Client: What surface of the target does this nanobody cover?

Consultant: The target is a PqqD family protein from an unclassified Candidatus Omnitrophota organism, possibly just one domain of it. The nanobody covers parts of two helices, a short strand and neighboring loops, where hydrophobic side chains lie beside acidic ones. Every structure and outcome here is a prediction, and none comes from measurement.

Client: The target sequence is: MVTSGFWNRVYRKNSNFIAREIAGEIIIVPIKREAQELSAIYNLSNEVAVRIWKLINGKRTLSEIKEKILQEFDVKEQQLKKDLREFIADLEKVGAVKKK

The starting nanobody is: QVQLVESGGGSVQAGGSLRLSCAASGSTSSLSSMGWFRQAPGKEREGVAALRTRLGPAYYANSVKGRFTVSLDNAKNTVYLQMNSLKPEDTALYYCAATTRYTALVDGEEGYGYWGQGTQVTVSA

Folding the sequences together gives this model.
Amino acid sequence: MVTSGFWNRVYRKNSNFIAREIAGEIIIVPIKREAQELSAIYNLSNEVAVRIWKLINGKRTLSEIKEKILQEFDVKEQQLKKDLREFIADLEKVGAVKKK
Amino acid sequence: QVQLVESGGGSVQAGGSLRLSCAASGSTSSLSSMGWFRQAPGKEREGVAALRTRLGPAYYANSVKGRFTVSLDNAKNTVYLQMNSLKPEDTALYYCAATTRYTALVDGEEGYGYWGQGTQVTVSA
Repeated sequence: MVTSGFWNRVYRKNSNFIAREIAGEIIIVPIKREAQELSAIYNLSNEVAVRIWKLINGKRTLSEIKEKILQEFDVKEQQLKKDLREFIADLEKVGAVKKK
Repeated sequence: QVQLVESGGGSVQAGGSLRLSCAASGSTSSLSSMGWFRQAPGKEREGVAALRTRLGPAYYANSVKGRFTVSLDNAKNTVYLQMNSLKPEDTALYYCAATTRYTALVDGEEGYGYWGQGTQVTVSA
């Protein structure tokens, strides 16, 4: 499936979650308690993942986020493209981010 | 293929801590997710915590949120479960599990193709 619009998408953080940085990791907590599910996000511990989270601002496209990561980290673009698709899908599935 | 070996189980009094380890060996570069499941006597096996091996969040069951932490040491291909503030209700056989499938975290145990033998955790009142 070709998703030609993916890299033009803009995501924003869901205001129903609060994020807290502790020792270089991001702990994401829902504001209201929810049913017991493995969908709760507690921890982003990978430094690239932490940076992607900080770059999500409701204005940057995923392409712009990708380009900033390529500038800041020594990572392969093809691997980053795959990883970013999976990362955004995970965040969207649990509701931590929303497509604008 | 992939072999998983758990260690670190044991007995502890309520309020105590334990750290479980799960060493993965074999074709580990293809793993997408690793995690922990548990089965208490007379109950169905349930997910406890899991993480993506590359980018991605860690996921936790609500019953362990704030008390347990899952982490991965990629250099050693080892996933850990730090269990703090343990309760008698945490008593169970704890299994390490891994998968090459992208969607396993949300599919519960059905998406996991590799399993360890389990390590017993017993929490006394």

How do they meet?

Consultant: I number each chain sequentially, without an antibody numbering scheme. In the binder's CDR2, Arg52 and Arg54 form salt bridges with target Asp90 and Asp83. Binder Leu55 lies against target Val48, Ala49, Asp83 and Phe87, and binder Pro57 against Phe87 and Asp90. Binder Ala58 makes a backbone hydrogen bond with Asn43 on the target strand, while Tyr102 in CDR3 hydrogen bonds to target Glu86 and Asp90. This design is the current lead.

Client: The first trial makes the binder edits Arg54Phe, Pro57Ser and Leu105Ile. What happens?

Consultant: The variant is predicted to bind worse. Phe54 cannot keep arginine's salt bridge with target Asp83, and Ser57 offers target Phe87 less hydrophobic surface than proline. Leu105, in CDR3, has no steady contact to lose. With three edits and no reliable pose, the cause stays open.

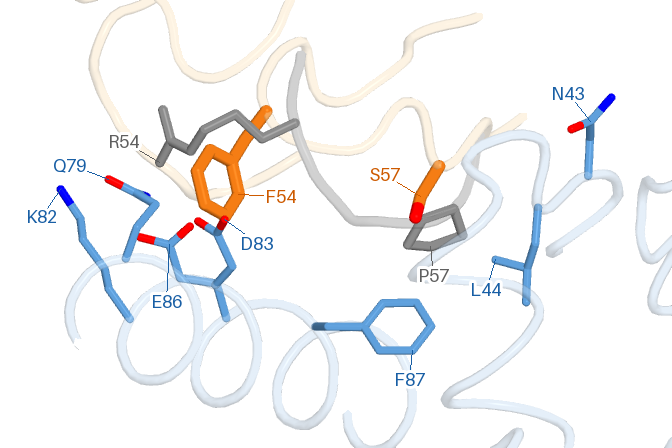
Arg54Phe and Pro57Ser, laid onto the earlier pose near target Asp83 and Phe87, with old side chains gray, new ones orange and target residues blue. The close-ups each come from a single predicted structure, whose polar contacts are dashed; the text follows the consensus of the predictions, so the two can differ.

Client: What about Arg54Ser, Tyr59Ala and Leu105Arg?

Consultant: Predicted binding is reduced, and the placement is uncertain. Serine gives up the charge pairing with target Asp83, and alanine removes the CDR2 ring that rests on target Leu38 and Val94. Either could matter, as could the new charge at binder position 105.

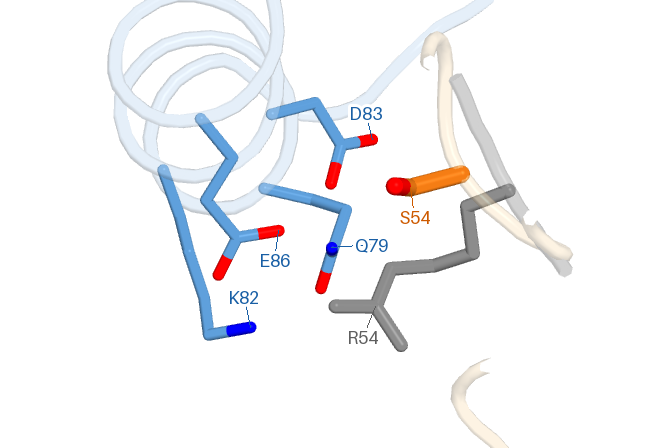
Arg54Ser near target Lys82, Asp83 and Glu86.

Client: And Ser32Tyr, Arg52Thr and Pro57Leu?

Consultant: Predicted affinity increases greatly. In CDR1, Ser32 has no steady contact, whereas Tyr32 leans on target Glu86 and hydrogen bonds to Asp90. Thr52 only grazes Asp90, so arginine's salt bridge is gone. Leu57 keeps proline's contacts and also reaches target Leu44 and Leu91, plausibly filling the hydrophobic patch better.

Elsewhere, binder Tyr60 gains a backbone hydrogen bond with target Ile41, and binder Ala104 meets target Lys93. Binder Tyr102 trades its bond to the target's Glu86 backbone for contact with Ala89. The three edits share the credit, and all are carried into the current lead.

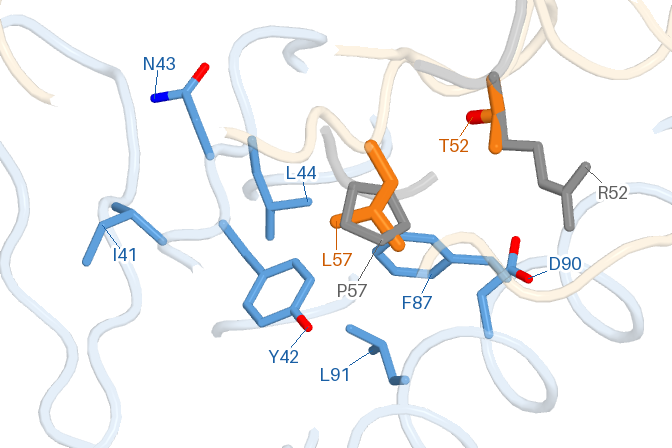
Pro57Leu and Arg52Thr with target Leu44, Phe87, Asp90 and Leu91.

Client: How does Leu55Glu fare in the next trial?

Consultant: It is predicted to be strongly deleterious. Leucine nestles against target Val48, Asp83 and Phe87. No dependable pose emerges for glutamate, but a negative charge among hydrophobic groups and beside an aspartate is likely to be costly.

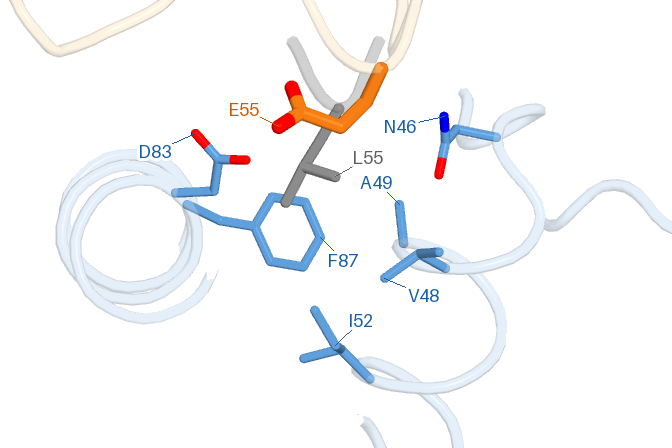
Leu55Glu, laid onto the earlier pose near target Val48, Asp83 and Phe87.

Client: What do Leu55Trp, Tyr59Glu and Tyr102Arg do?

Consultant: That combination is predicted to bind much worse. Trp55 adds target Ala49 and Ile52 to leucine's contacts and hydrogen bonds to the Asp83 backbone. Glu59 keeps tyrosine's present neighbors, target Ala40 and Tyr42, and hydrogen bonds to the latter. Arg102 replaces tyrosine's packing and hydrogen bonds at target Ala89 and Asp90 with a salt bridge to Asp90.

However, binder Tyr32, Ala104 and Val106 lose contact with target Glu86, Lys93 and Val94, respectively. The local gains may come at the expense of the wider fit.

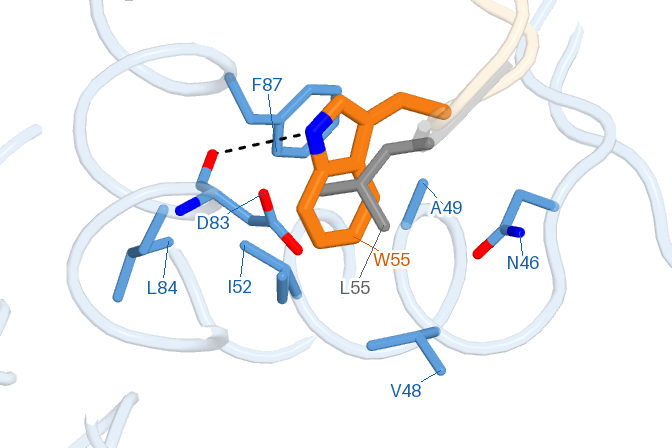
Leu55Trp among target Val48, Ala49, Ile52, Asp83 and Phe87.

Client: And Leu55Tyr with Leu57Arg?

Consultant: Predicted affinity decreases sharply, and the binder has no settled position. Both CDR2 leucines normally touch target Phe87. Tyrosine brings extra bulk, and arginine puts a charge where leucine meets target Leu44 and Leu91. Either could disrupt the packing.

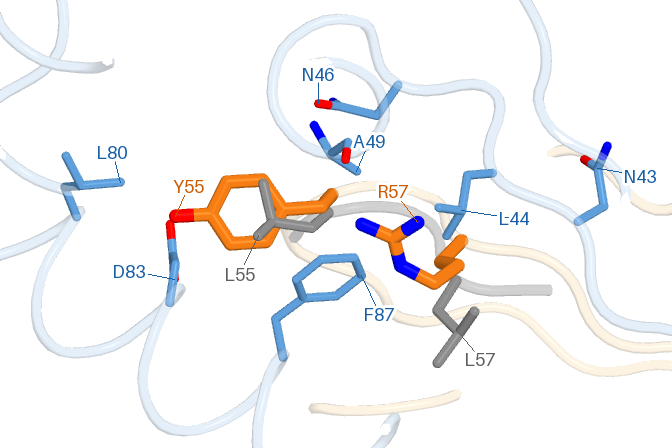
Leu57Arg and Leu55Tyr, laid onto the earlier pose near target Leu44, Ala49, Asp83 and Phe87.

Client: What comes of Asp107Tyr, in CDR3?

Consultant: The edit is predicted to be roughly neutral. Aspartate's salt bridge with target Lys93 gives way to a faint contact between tyrosine and target Leu38. Binder Ala104 and Val106 also let go of target Lys93 and Val94. The contacts do not explain why this costs so little, though the salt bridge appears dispensable. The current lead keeps Asp107.

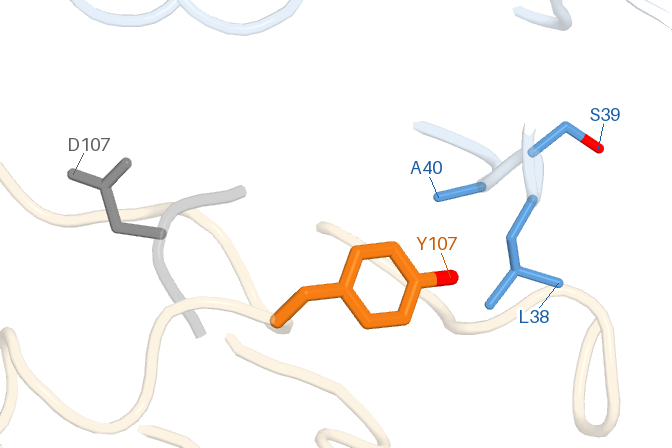
Asp107Tyr near target Leu38, Ser39 and Ala40, with the old binder laid onto the new pose.

Client: What does Leu55Arg do?

Consultant: Predicted binding is greatly reduced. Arginine could in principle pair with target Asp83, but no convincing pose appears. Since both charges fare badly here, leucine's hydrophobic contact with target Val48 and Phe87 is probably what counts.

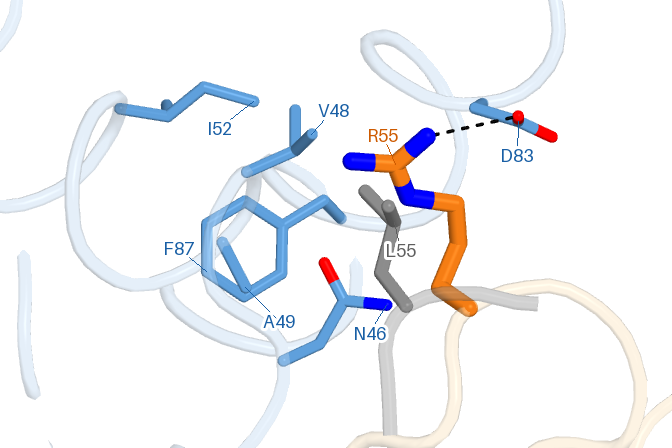
Leu55Arg near target Val48, Asp83 and Phe87.

Client: The next trial pairs Tyr32Asn with Ala104Leu. How does it compare?

Consultant: It is predicted to bind worse. Asn32 only brushes target Glu86 and lacks tyrosine's hydrogen bond to Asp90, perhaps because it is too short. In CDR3, Leu104 exchanges alanine's contact with target Lys93 for a glancing one with Val94. Both positions lose something, so neither alone takes the blame.

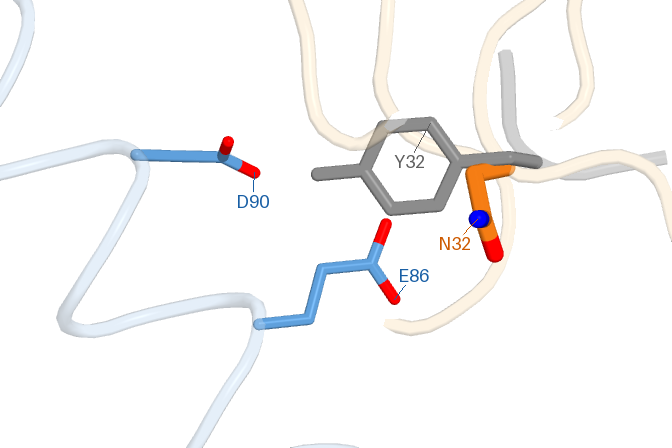
Tyr32Asn beside target Glu86 and Asp90.

Client: And Leu55Phe?

Consultant: Predicted affinity decreases. Phenylalanine keeps leucine's contacts and adds target Ala49 and Ile52, yet binder Val106 comes away from target Val94. The tryptophan variant shows the same pattern, suggesting that a large ring here shifts the binder at the expense of CDR3.

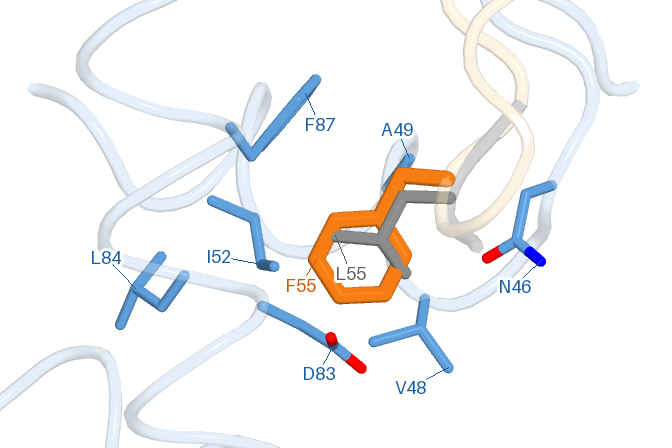
Leu55Phe among target Val48, Ala49, Ile52 and Phe87.

Client: What about Leu55Val?

Consultant: It is predicted to bind far worse, with no trustworthy pose. Valine is hydrophobic but shorter, and it branches next to the backbone, so it may not reach target Val48 and Phe87 as leucine does. Shape seems to matter as well as hydrophobicity.

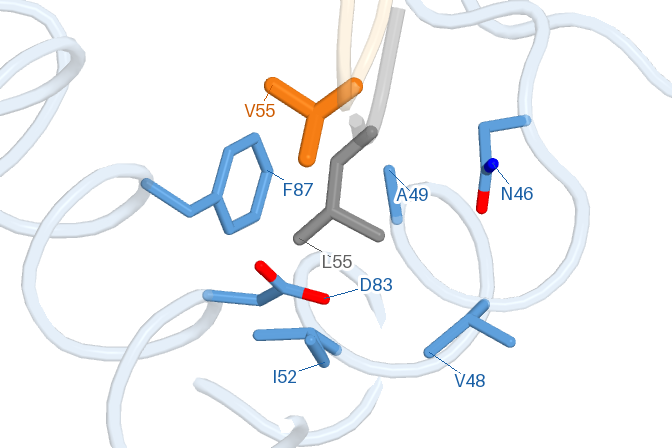
Leu55Val near target Val48, Ile52 and Phe87.

Client: How do Leu55Asn and Tyr102Phe fare?

Consultant: Together they are predicted to be highly deleterious, and the pose is unresolved. Asparagine is near leucine's size but brings a polar amide to the hydrophobic patch. Phe102 lacks the hydroxyl that tyrosine can offer target Ala89 and Asp90. The earlier trials make binder position 55 a suspect, but this one cannot separate the two.

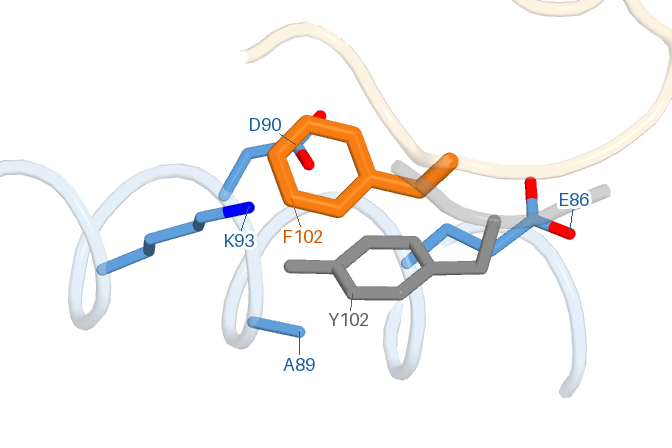
Tyr102Phe near target Glu86, Ala89, Asp90 and Lys93.

Client: And Leu57Val with Tyr102Ala?

Consultant: Predicted binding is much reduced. Both side chains shrink: valine may fall short of target Leu44 and Leu91, and alanine cannot reproduce tyrosine's packing and hydrogen bonds at target Ala89 and Asp90. Without a credible pose, that remains inference.

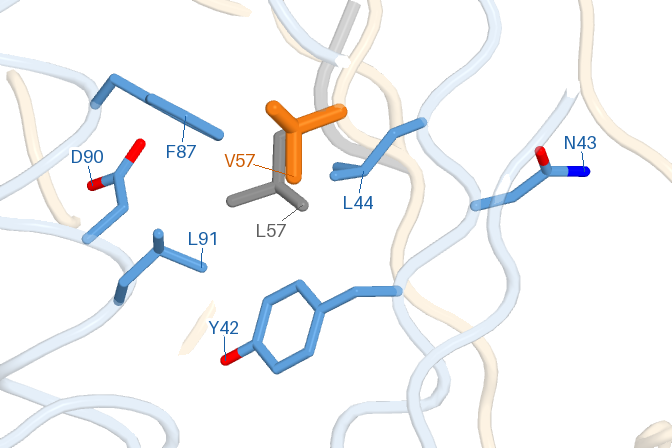
Leu57Val near target Leu44, Phe87 and Leu91.

Client: What happens with Gly56Glu?

Consultant: Predicted binding is improved. This CDR2 position lies between the two leucines. Glycine skims target Asn43, Leu44 and Ser45, and glutamate just as lightly skims Asn43, Ser45 and Asn46. Those polar neighbors may accommodate a charge, but such faint contacts do not explain the gain. Glu56 joins the current lead.

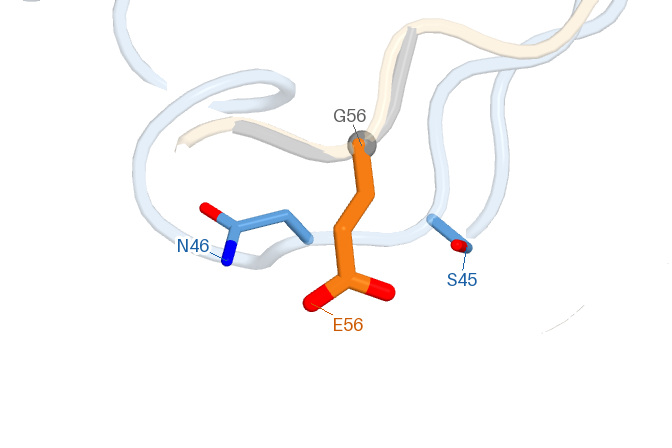
Gly56Glu beside target Ser45 and Asn46.

Client: What about Leu55Gln with Glu56Gly?

Consultant: Predicted affinity decreases steeply, and no firm pose remains. Restoring glycine undoes the previous gain, but the earlier lead docks well with Gly56 and differs from this variant only at position 55. That points to glutamine, whose polar amide is probably a poor partner for target Val48 and Phe87.

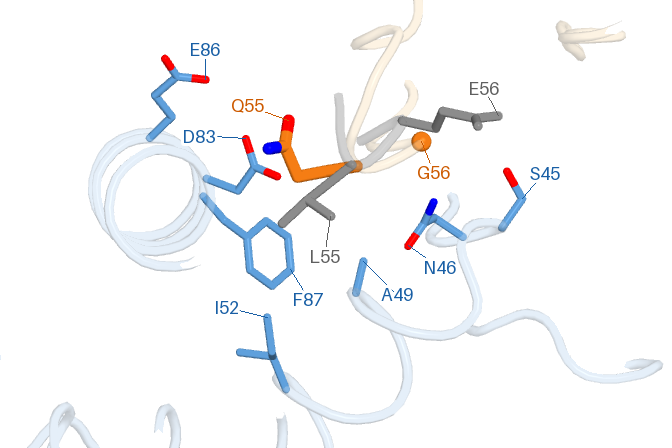
Leu55Gln and Glu56Gly near target Ser45, Asn46, Asp83 and Phe87.

Client: And Tyr102Lys with Val106Phe?

Consultant: This pair of CDR3 edits is predicted to be beneficial. In the current lead, Tyr102 rests against target Glu86 and Ala89; lysine instead forms a salt bridge with Glu86. Phe106 keeps valine's contact with target Val94 and extends to Tyr42 on the strand. Charge pairing and broader hydrophobic contact are both plausible contributors, and neither is isolated. Both edits are carried forward.

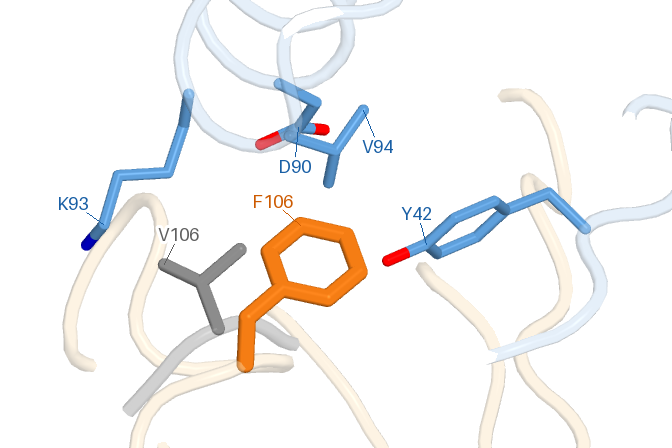
Val106Phe with target Tyr42, Lys93 and Val94.

Client: Which design comes out best overall?

Consultant: The one carrying Ser32Tyr, Arg52Thr, Gly56Glu, Pro57Leu, Tyr102Lys and Val106Phe. It is predicted to bind far better than the start, with a confidently modelled interface.

Its sequence is: QVQLVESGGGSVQAGGSLRLSCAASGSTSSLYSMGWFRQAPGKEREGVAALTTRLELAYYANSVKGRFTVSLDNAKNTVYLQMNSLKPEDTALYYCAATTRKTALFDGEEGYGYWGQGTQVTVSA

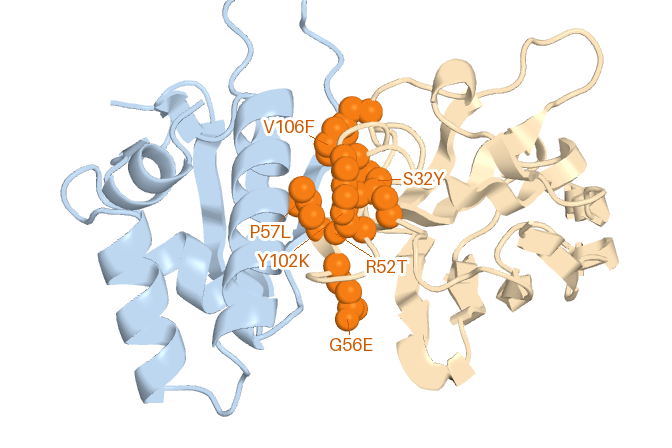
The whole final complex, with the target pale blue, the binder pale orange and side chains that differ from the start as orange spheres.

Client: So what does this target want from a binder?

Consultant: The predictions favor a hydrophobic center with polar partners around it. Binder Leu55 covers target Val48 and Phe87, and binder Leu57 reaches target Leu44 and Leu91. Along the target's acidic helix, they favor binder Arg54 opposite Asp83, Lys102 opposite Glu86 and Tyr32 hydrogen bonding to Asp90, although these positions only ever change in combination with others.

At the strand, binder Ala58 and framework Tyr60 make backbone hydrogen bonds with target Asn43 and Ile41. Aromatic rings at binder positions 59 and 106 flank target Tyr42, with Phe106 also covering Val94. Glutamate is favored over glycine at binder position 56, for unclear reasons.

The clearest thing to avoid is replacing binder Leu55: every variant with a charged, polar, smaller or aromatic residue there is predicted to bind worse. Shrinking or charging binder position 57 also looks risky, on less direct evidence. Finally, the predictions give no reason to chase extra contacts at one spot when they loosen the rest of the interface.